The target is heat shock protein 15 from an Oceanospirillaceae bacterium.

Target sequence: MGNKLGKTSDDKVRLDKWLWAARFFRTRALAKQAIEGGKVHYQGAKGKCSRVVELDAQMTIRQGFEEKTIVVEGLSASRRGAPEAALMYTETAASEKARTDLVAGRKAMGQTSISEGRPTKKQRRDQTRFEQNQL

Starting nanobody (VHH), numbered sequentially along its chain: QVQLQESGGGLVQAGGSLRLSCVASGRIGDLYRRVWFRQAPGKERKFVAAIGPRRTYYAESVKGRFTISRDNAKNTVHLQMNSLKPEDTAVYYCHSGFRGTGDEYWGKGTQVTVSS

Folding the sequences together gives this model.
Amino acid sequence: MGNKLGKTSDDKVRLDKWLWAARFFRTRALAKQAIEGGKVHYQGAKGKCSRVVELDAQMTIRQGFEEKTIVVEGLSASRRGAPEAALMYTETAASEKARTDLVAGRKAMGQTSISEGRPTKKQRRDQTRFEQNQL
Amino acid sequence: QVQLQESGGGLVQAGGSLRLSCVASGRIGDLYRRVWFRQAPGKERKFVAAIGPRRTYYAESVKGRFTISRDNAKNTVHLQMNSLKPEDTAVYYCHSGFRGTGDEYWGKGTQVTVSS
């Protein structure tokens, strides 16, 4: 490793291997168990271990009592350190907020003031679209 | 085919600074994971810093001293290294991953030597 033009290629990655490589589960066997146990949904359907993972696919992964919805950013079959593995996906803003709200039980200030009088999706389209997702 | 080339290494006194660069060339539009590793003689290669589409990560030993950044227009990632210590002496390697194919690329490395 570290050779001049060192290069590793694996452009088809099964769901169980991808989850292991992305460090959602410590072993591939645990990833398989989670998939078979219905803890992983891929593009809205119950996942299958043999599913080939696609860029930009959306997955929902349950780990214990927490649930994350993520978008696939990269397709690596190699399990590297946690910082590199975390770059293989991005959690959706809605999922992150749901987990944060559940754990803390308190950050609803903006939601309360907004949802109260407005019912409304109407004229908030340009306002909401860019305020919430300033990422 | 992607090639990664590091530059900016050298000899510096403790407390000094260096700025490493890693330029990618070739078919580079889909690089998403840009990482620096380092390897001291006789030791295992260790993670230093990483930058992806939305997040950065640092090894604990370099937090607050090193900053990773990228300039996508120039296909370059940088590692600004401040407050250097003799323990930072190593060959520093750039590593990048392709978004769509899972291909990964390594540079040849650049030597950083920090003298007391």
């Amino acid at each position: 490793m570290g050779n001049k033009l060192g290069k590793t290629s694996d452009d088809k990655v099964r769901l169980d291997k991808w989850l292991w490589a992305a460090r959602f589960f410590r072993t591939r066997a645990l990833a398989k168990q989670a998939i078979e146990g219905g803890k992983v949904h891929y593009q809205g359907a119950k996942g299958k271990c043999s599913r080939v993972v696609e860029l930009d696919a959306q997955m929902t992964i349950r780990q214990g009592f927490e649930e994350k919805t993520i978008v696939v950013e990269g397709l690596s079959a190699s399990r590297r350190g946690a910082p590199e593995a975390a770059l293989m996906y991005t959690e959706t803003a809605a999922s992150e907020k749901a987990r944060t709200d559940l754990v803390a039980g308190r950050k609803a200030m903006g939601q309360t003031s907004i949802s109260e009088g407005r019912p409304t999706k109407k004229q908030r389209r340009d306002q909401t679209r860019f305020e919430q997702n300033q990422l | 085919q992607v090639q990664l080339q590091e530059s900016g290494g050298g000899l510096v006194q403790a407390g000094g600074s260096l700025r490493l660069s890693c330029v990618a060339s070739g078919r580079i539009g889909d690089l998403y994971r840009r990482v620096w590793f380092r390897q001291a003689p006789g030791k295992e290669r260790k993670f230093v810093a990483a930058i992806g589409p939305r997040r950065t990560y640092y090894a604990e030993s370099v937090k607050g001293r090193f900053t990773i950044s990228r300039d996508n227009a120039k296909n370059t990632v940088h590692l600004q290294m401040n407050s250097l210590k003799p323990e930072d002496t190593a060959v520093y390697y750039c590593h990048s991953g392709f978004r769509g194919t899972g291909d990964e690329y390594w540079g040849k490395g650049t030597q950083v030597t920090v003298s007391s």

All structures and binding outcomes here come from prediction, and none has been measured.

## Step 1: G100W

G100W puts tryptophan in the binder's CDR3 loop, where glycine only grazes target L55 and L75. With this replacement, predicted binding suffers, and the variant has no reliable pose. The loop may need glycine's flexibility, or may lack room for an indole ring. The starting design remains the parent, the best design so far and the basis for the next step.

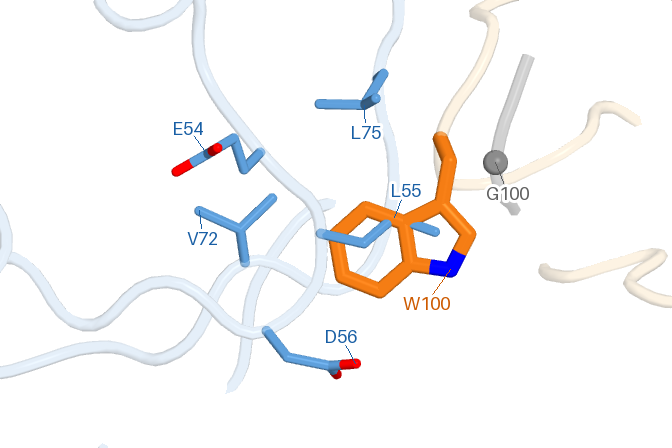
G100W overlaid on the parent's pose, with the old residue gray, the new one orange, and target residues including L55 and L75 blue. Here and below, any dashes link polar atoms that lie close in one sampled model; the text follows the consensus of the predictions, so the two can differ.

## Step 2: E104Q

Binder E104, in CDR3, hydrogen-bonds to target S76 and forms a salt bridge with target R80. Predicted affinity for the E104Q variant goes down, and no convincing complex emerges. Glutamine is similar in size and can still hydrogen-bond, so the missing negative charge is the likely cause. The parent keeps its glutamate.

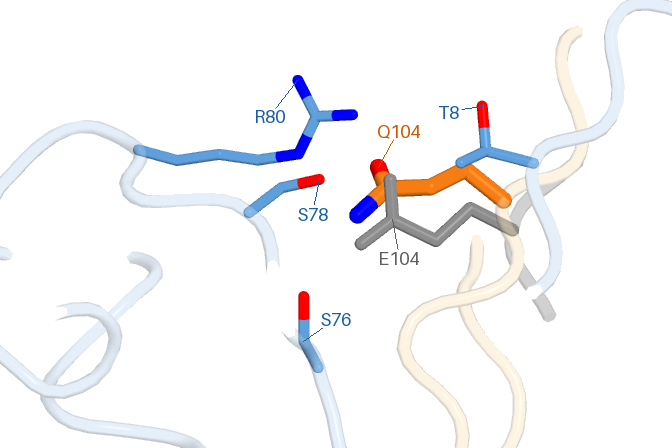
E104Q overlaid on the parent's pose, beside target S76 and R80.

## Step 3: T101Y

Binder T101, also in CDR3, lies just within reach of target D10, D11 and L75. Once T101Y is introduced, the nanobody becomes a weaker binder in the prediction. Its placement is uncertain, so crowding by the larger ring is only a guess. Threonine stays.

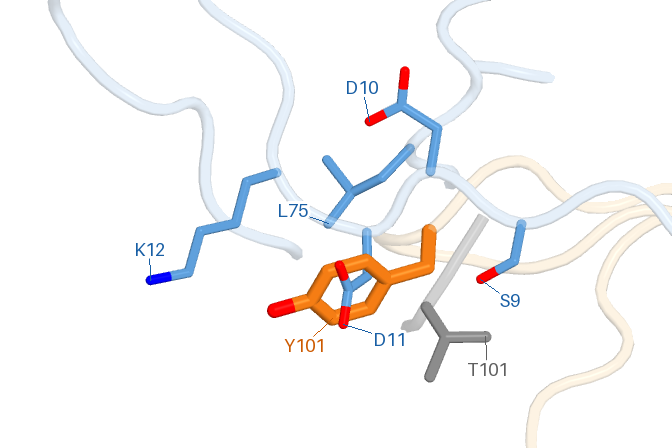
T101Y overlaid on the parent's pose, near target D10, D11 and L75.

## Step 4: P53R

In the binder's CDR2, P53 makes only glancing contact with target E73. As a result of P53R, computed affinity increases greatly. The arginine forms salt bridges with target D56 and E73 and lies against the latter. A long, positive side chain probably suits this spot because it reaches an acidic pair that proline cannot engage. This variant becomes the parent.

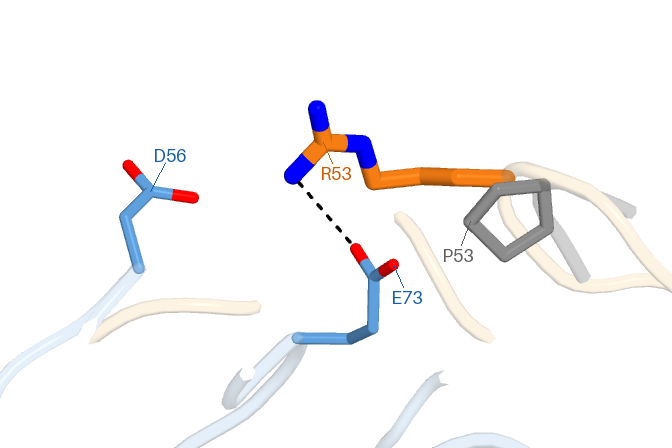
P53R with target D56 and E73.

## Step 5: R54S/H95L

In the new parent, binder R54 in CDR2 forms a salt bridge with target E73, and binder H95 in CDR3 rests against target R80. With R54S/H95L, modelled binding suffers, so the parent stands.

L95 still meets target R80, but S54 finds no lasting partner. The pose shifts: binder R55 gains a hydrogen bond to the backbone of target Y89, and binder R53 stops packing against target E73. Reduced contact with E73 may matter, though neither replacement can be blamed alone.

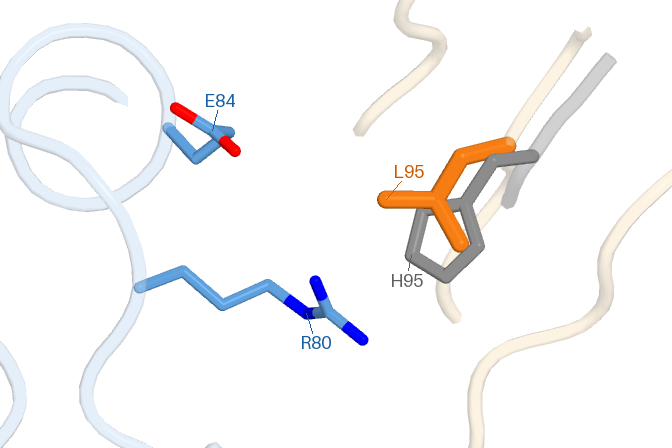
H95L with target R80 and E84.

## Step 6: A50W/Y105S

Binder A50 in CDR2 brushes target L87, while binder Y105 in CDR3 brushes target L5. Predicted affinity for the A50W/Y105S variant goes down sharply, with no dependable pose. Tryptophan might crowd the target helix carrying L87, or losing tyrosine might unsettle CDR3, and this step cannot separate the two. Neither replacement is kept.

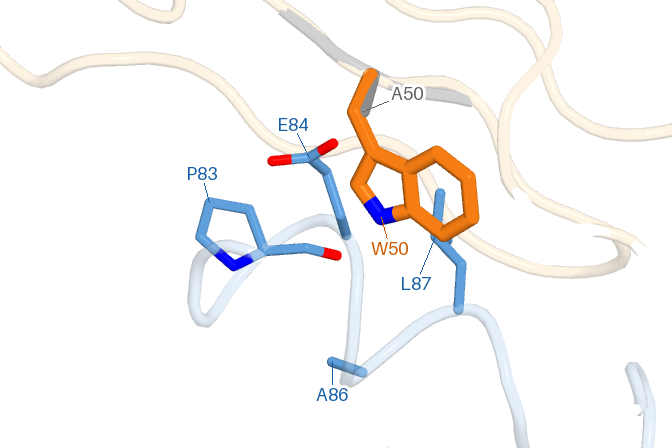
A50W overlaid on the parent's pose, near target P83, E84, A86 and L87.

## Step 7: G97K

Binder G97, in CDR3, has no consistent contact with the target. Once G97K is introduced, the nanobody is expected to be a much weaker binder, and it cannot be placed with confidence. Lost contacts do not explain this, but glycine may permit a loop shape that lysine cannot adopt. The parent is unchanged.

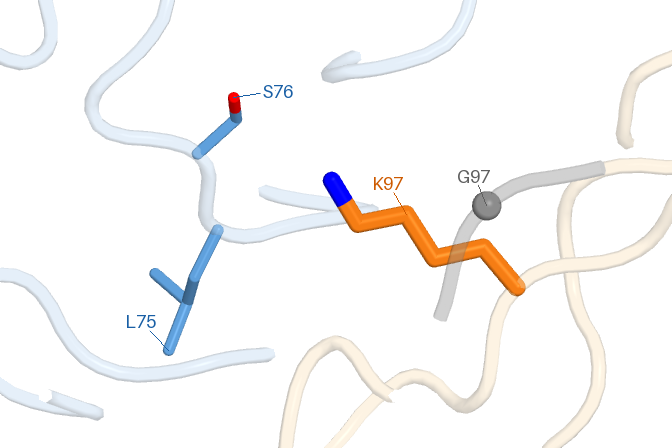
G97K with target L75 and S76.

## Step 8: R33S

Binder R33, in CDR1, hydrogen-bonds to target S76 and the backbone of target E84, and lies against E84 and L87. As a result of R33S, predicted affinity decreases. Serine retains only the L87 contact, while binder Y32 picks up packing against target M88. Serine is probably too short to supply arginine's hydrogen bonds, and R33 is retained.

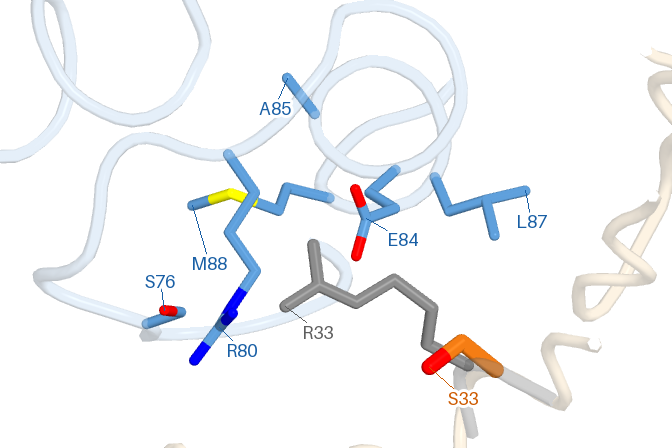
R33S with target residues including S76, E84, L87 and M88.

## Step 9: R99D

Binder R99, in CDR3, forms salt bridges with target D56 and E73 and packs against target L55 and E73. It also hydrogen-bonds to the E73 backbone, and its own backbone pairs with that of target L75. With R99D, predicted binding suffers badly, and no trustworthy pose remains. Aspartate likely both removes the salt bridges and repels the acidic pair. The replacement is dropped.

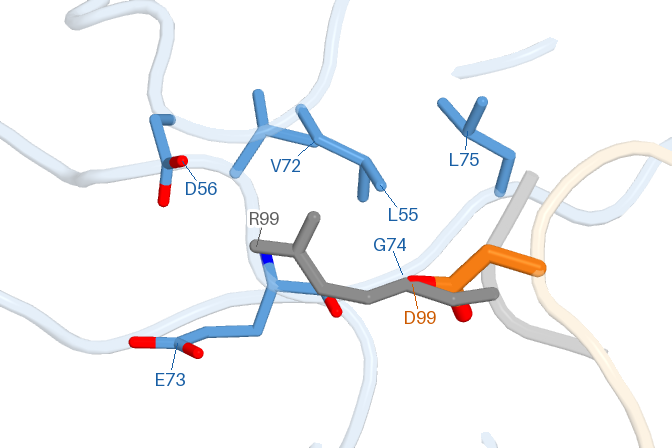
R99D with target residues including L55, D56, E73 and L75.

## Step 10: V35I

Binder V35, in CDR1, sits against target E84. Predicted affinity for the V35I variant goes down. Isoleucine still touches E84, and binder E104 gains packing against target R80, so the contacts offer no clear reason for the decline. The parent keeps valine.

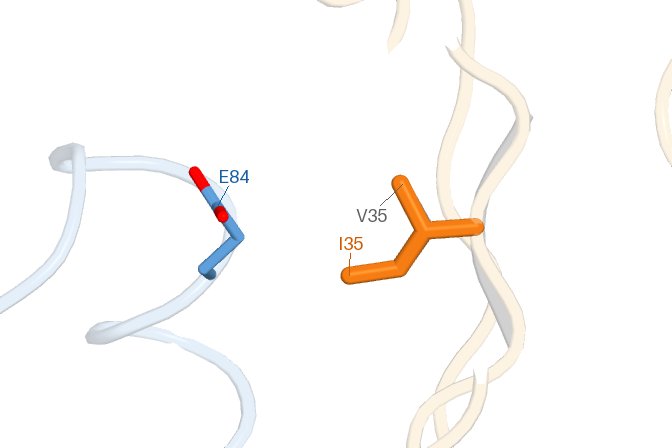
V35I with target E84.

## Step 11: R99I

Binder R99 pairs with target D56 and E73 and also contacts target L55 and L75. Once R99I is introduced, the modelled nanobody becomes a far weaker binder, without a reliable pose. Isoleucine brings no negative charge, so repulsion cannot account for both results at this position. Arginine's positive charge and reach seem to be what matter, and it stays.

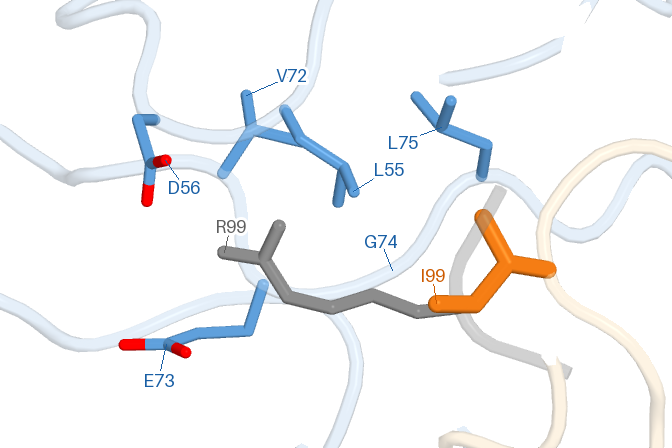
R99I with target residues including L55, D56 and E73.

## Step 12: R54Y/Y57L

In the binder's CDR2, R54 forms a salt bridge with target E73, and Y57 covers target P83, A86 and L87. As a result of R54Y/Y57L, computed affinity increases, and the variant becomes the parent.

Y54 now lies against target E73, and L57 against target P83 and L87. The pose shifts, with binder R55 gaining a hydrogen bond to the backbone of target A86 and binder R53 losing its packing against E73. The pair may seat CDR2 more comfortably along the target helix, though the credit cannot be divided. Step 5 also loses the R54 salt bridge and the R53 packing, so neither seems essential.

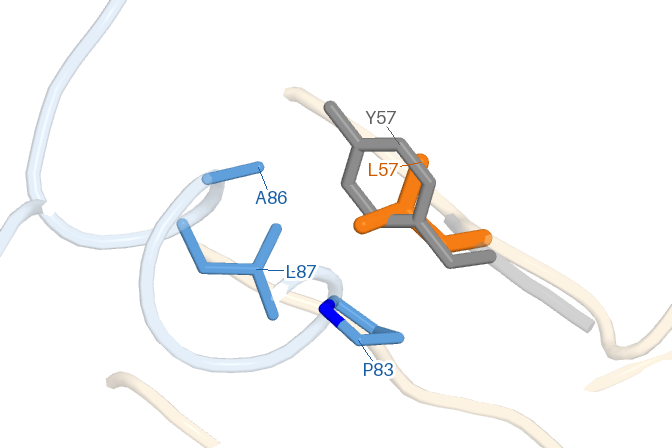
Y57L with target P83, A86 and L87.

## Step 13: Y32L

Binder Y32, in CDR1, lies over target G74. With Y32L, predicted binding suffers severely, and the complex becomes uncertain. Glycine leaves the target's backbone exposed, and a flat ring probably fits that surface better than branched leucine does. Tyrosine is kept.

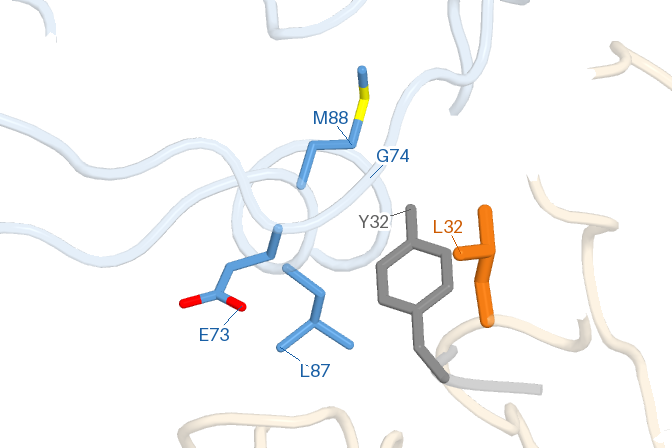
Y32L overlaid on the parent's pose, near target E73, G74, L87 and M88.

## Step 14: F98L

Binder F98, in CDR3, makes no persistent contact with the target. Predicted affinity for the F98L variant goes up. Leucine makes none either, so the contacts do not explain the gain. An indirect effect on the loop that presents binder R99 is possible. F98L joins the parent.

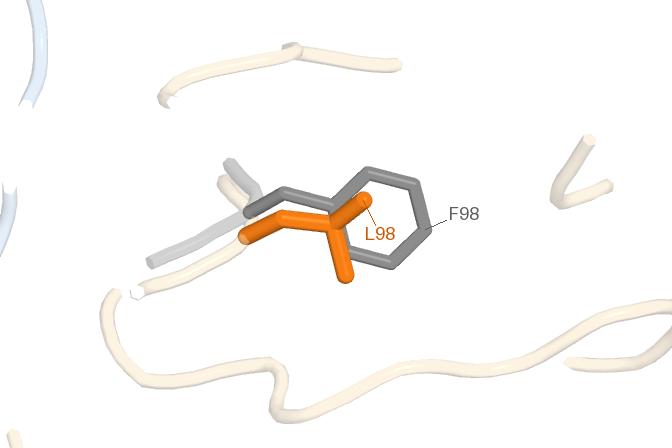
F98L, with no target residue close enough to be drawn.

## Step 15: E104Q

In the current parent, binder E104 still forms its salt bridge with target R80. Once E104Q is introduced here, the nanobody is predicted to be a much weaker binder. As in step 2, no convincing pose emerges, which suggests that the intervening gains do not make this charge dispensable. Glutamate stays.

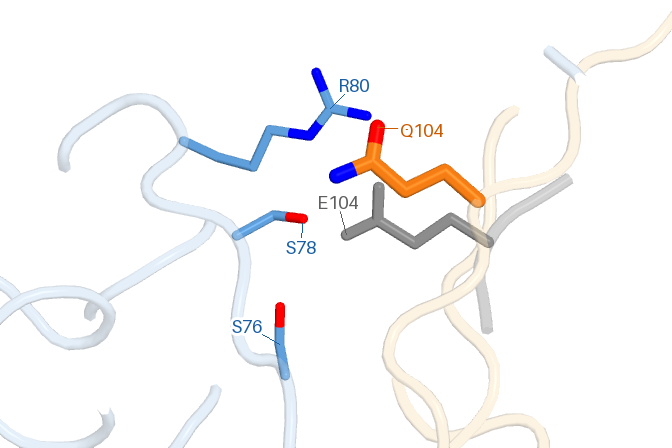
E104Q overlaid on the parent's pose, beside target S76, S78 and R80.

## Step 16: G52Q/Y54W

In the binder's CDR2, G52 grazes target L87 and Y54 rests against target E73. As a result of G52Q/Y54W, modelled affinity decreases steeply, and both replacements are discarded.

Q52 packs against target E73 and L87, and hydrogen-bonds to target T90 and the backbones of L87 and Y89. W54 lies against target T90 and T92. As the pose shifts, binder Y32 gains a hydrogen bond to the target E73 backbone, and binder F47 and R53 meet target L87 and V71, respectively.

However, binder Y32 leaves target G74, and binder R33 loses its hydrogen bond and packing with target E84. The added bulk may pull CDR1 away from contacts worth more than the new ones.

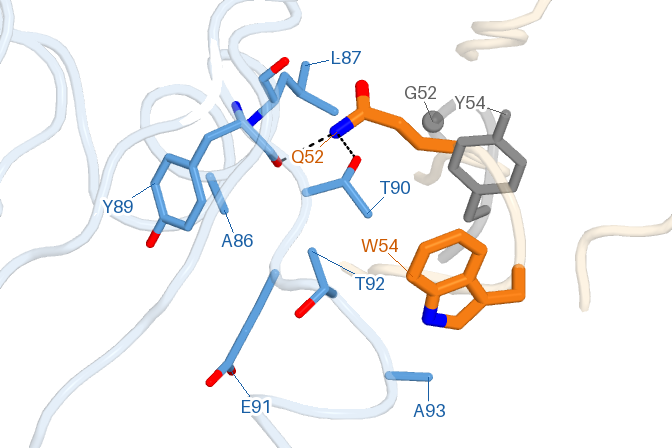
G52Q/Y54W with target residues including L87, Y89, T90 and T92.

## Step 17: Y32A

In the parent, binder Y32 covers target E73 and G74. With Y32A, predicted binding suffers heavily, and no dependable pose is found. Neither alanine nor the larger leucine substitutes for tyrosine, which points to a need for its broad ring. The parent stands.

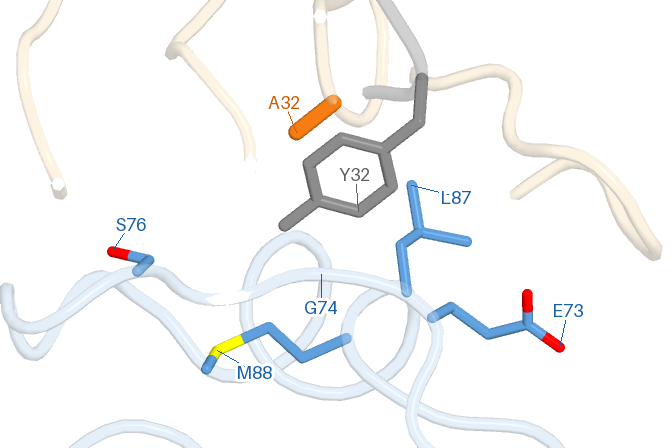
Y32A overlaid on the parent's pose, with target residues including E73 and G74.

## The final design

The best design overall carries P53R/R54Y/Y57L/F98L. It is predicted to bind far better than the starting nanobody, and its interface is modelled with confidence.

Final sequence: QVQLQESGGGLVQAGGSLRLSCVASGRIGDLYRRVWFRQAPGKERKFVAAIGRYRTLYAESVKGRFTISRDNAKNTVHLQMNSLKPEDTAVYYCHSGLRGTGDEYWGKGTQVTVSS

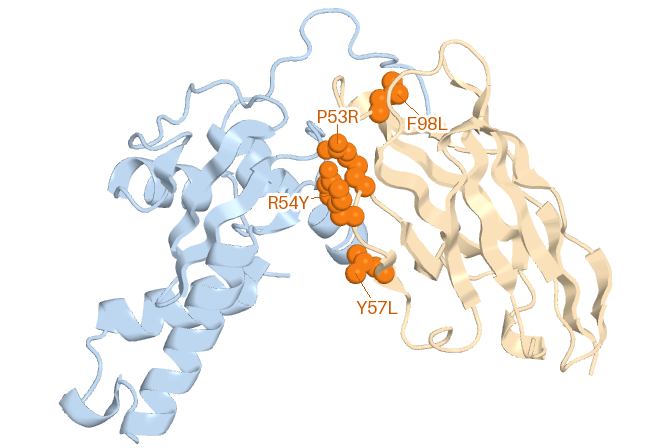
The final complex, with the target pale blue, the binder pale orange, and side chains that differ from the start as orange spheres.

The predictions favor a binder that complements two charged sites on this target. Long, positive side chains at binder positions 53 and 99 pair with target D56 and E73, while a negative one at binder position 104 pairs with target R80.

They also favor tyrosine at binder position 32, over target E73 and G74, and arginine at 33, against target E84 and L87. Binder F37, F47 and L57 supply nonpolar packing along the same target helix, and binder R55 hydrogen-bonds to its backbone. Binder Y54 and L57 are supported only as a pair, and L98 helps without a steady contact.

The predictions disfavor removing the charge at binder position 99 or 104, shortening Y32 or R33, and enlarging V35, G97, G100 or T101. Extra bulk at binder positions 50 and 52 is also suspect, though each is tested only alongside another replacement. New contacts appear to be a poor trade when they displace those that CDR1 already makes.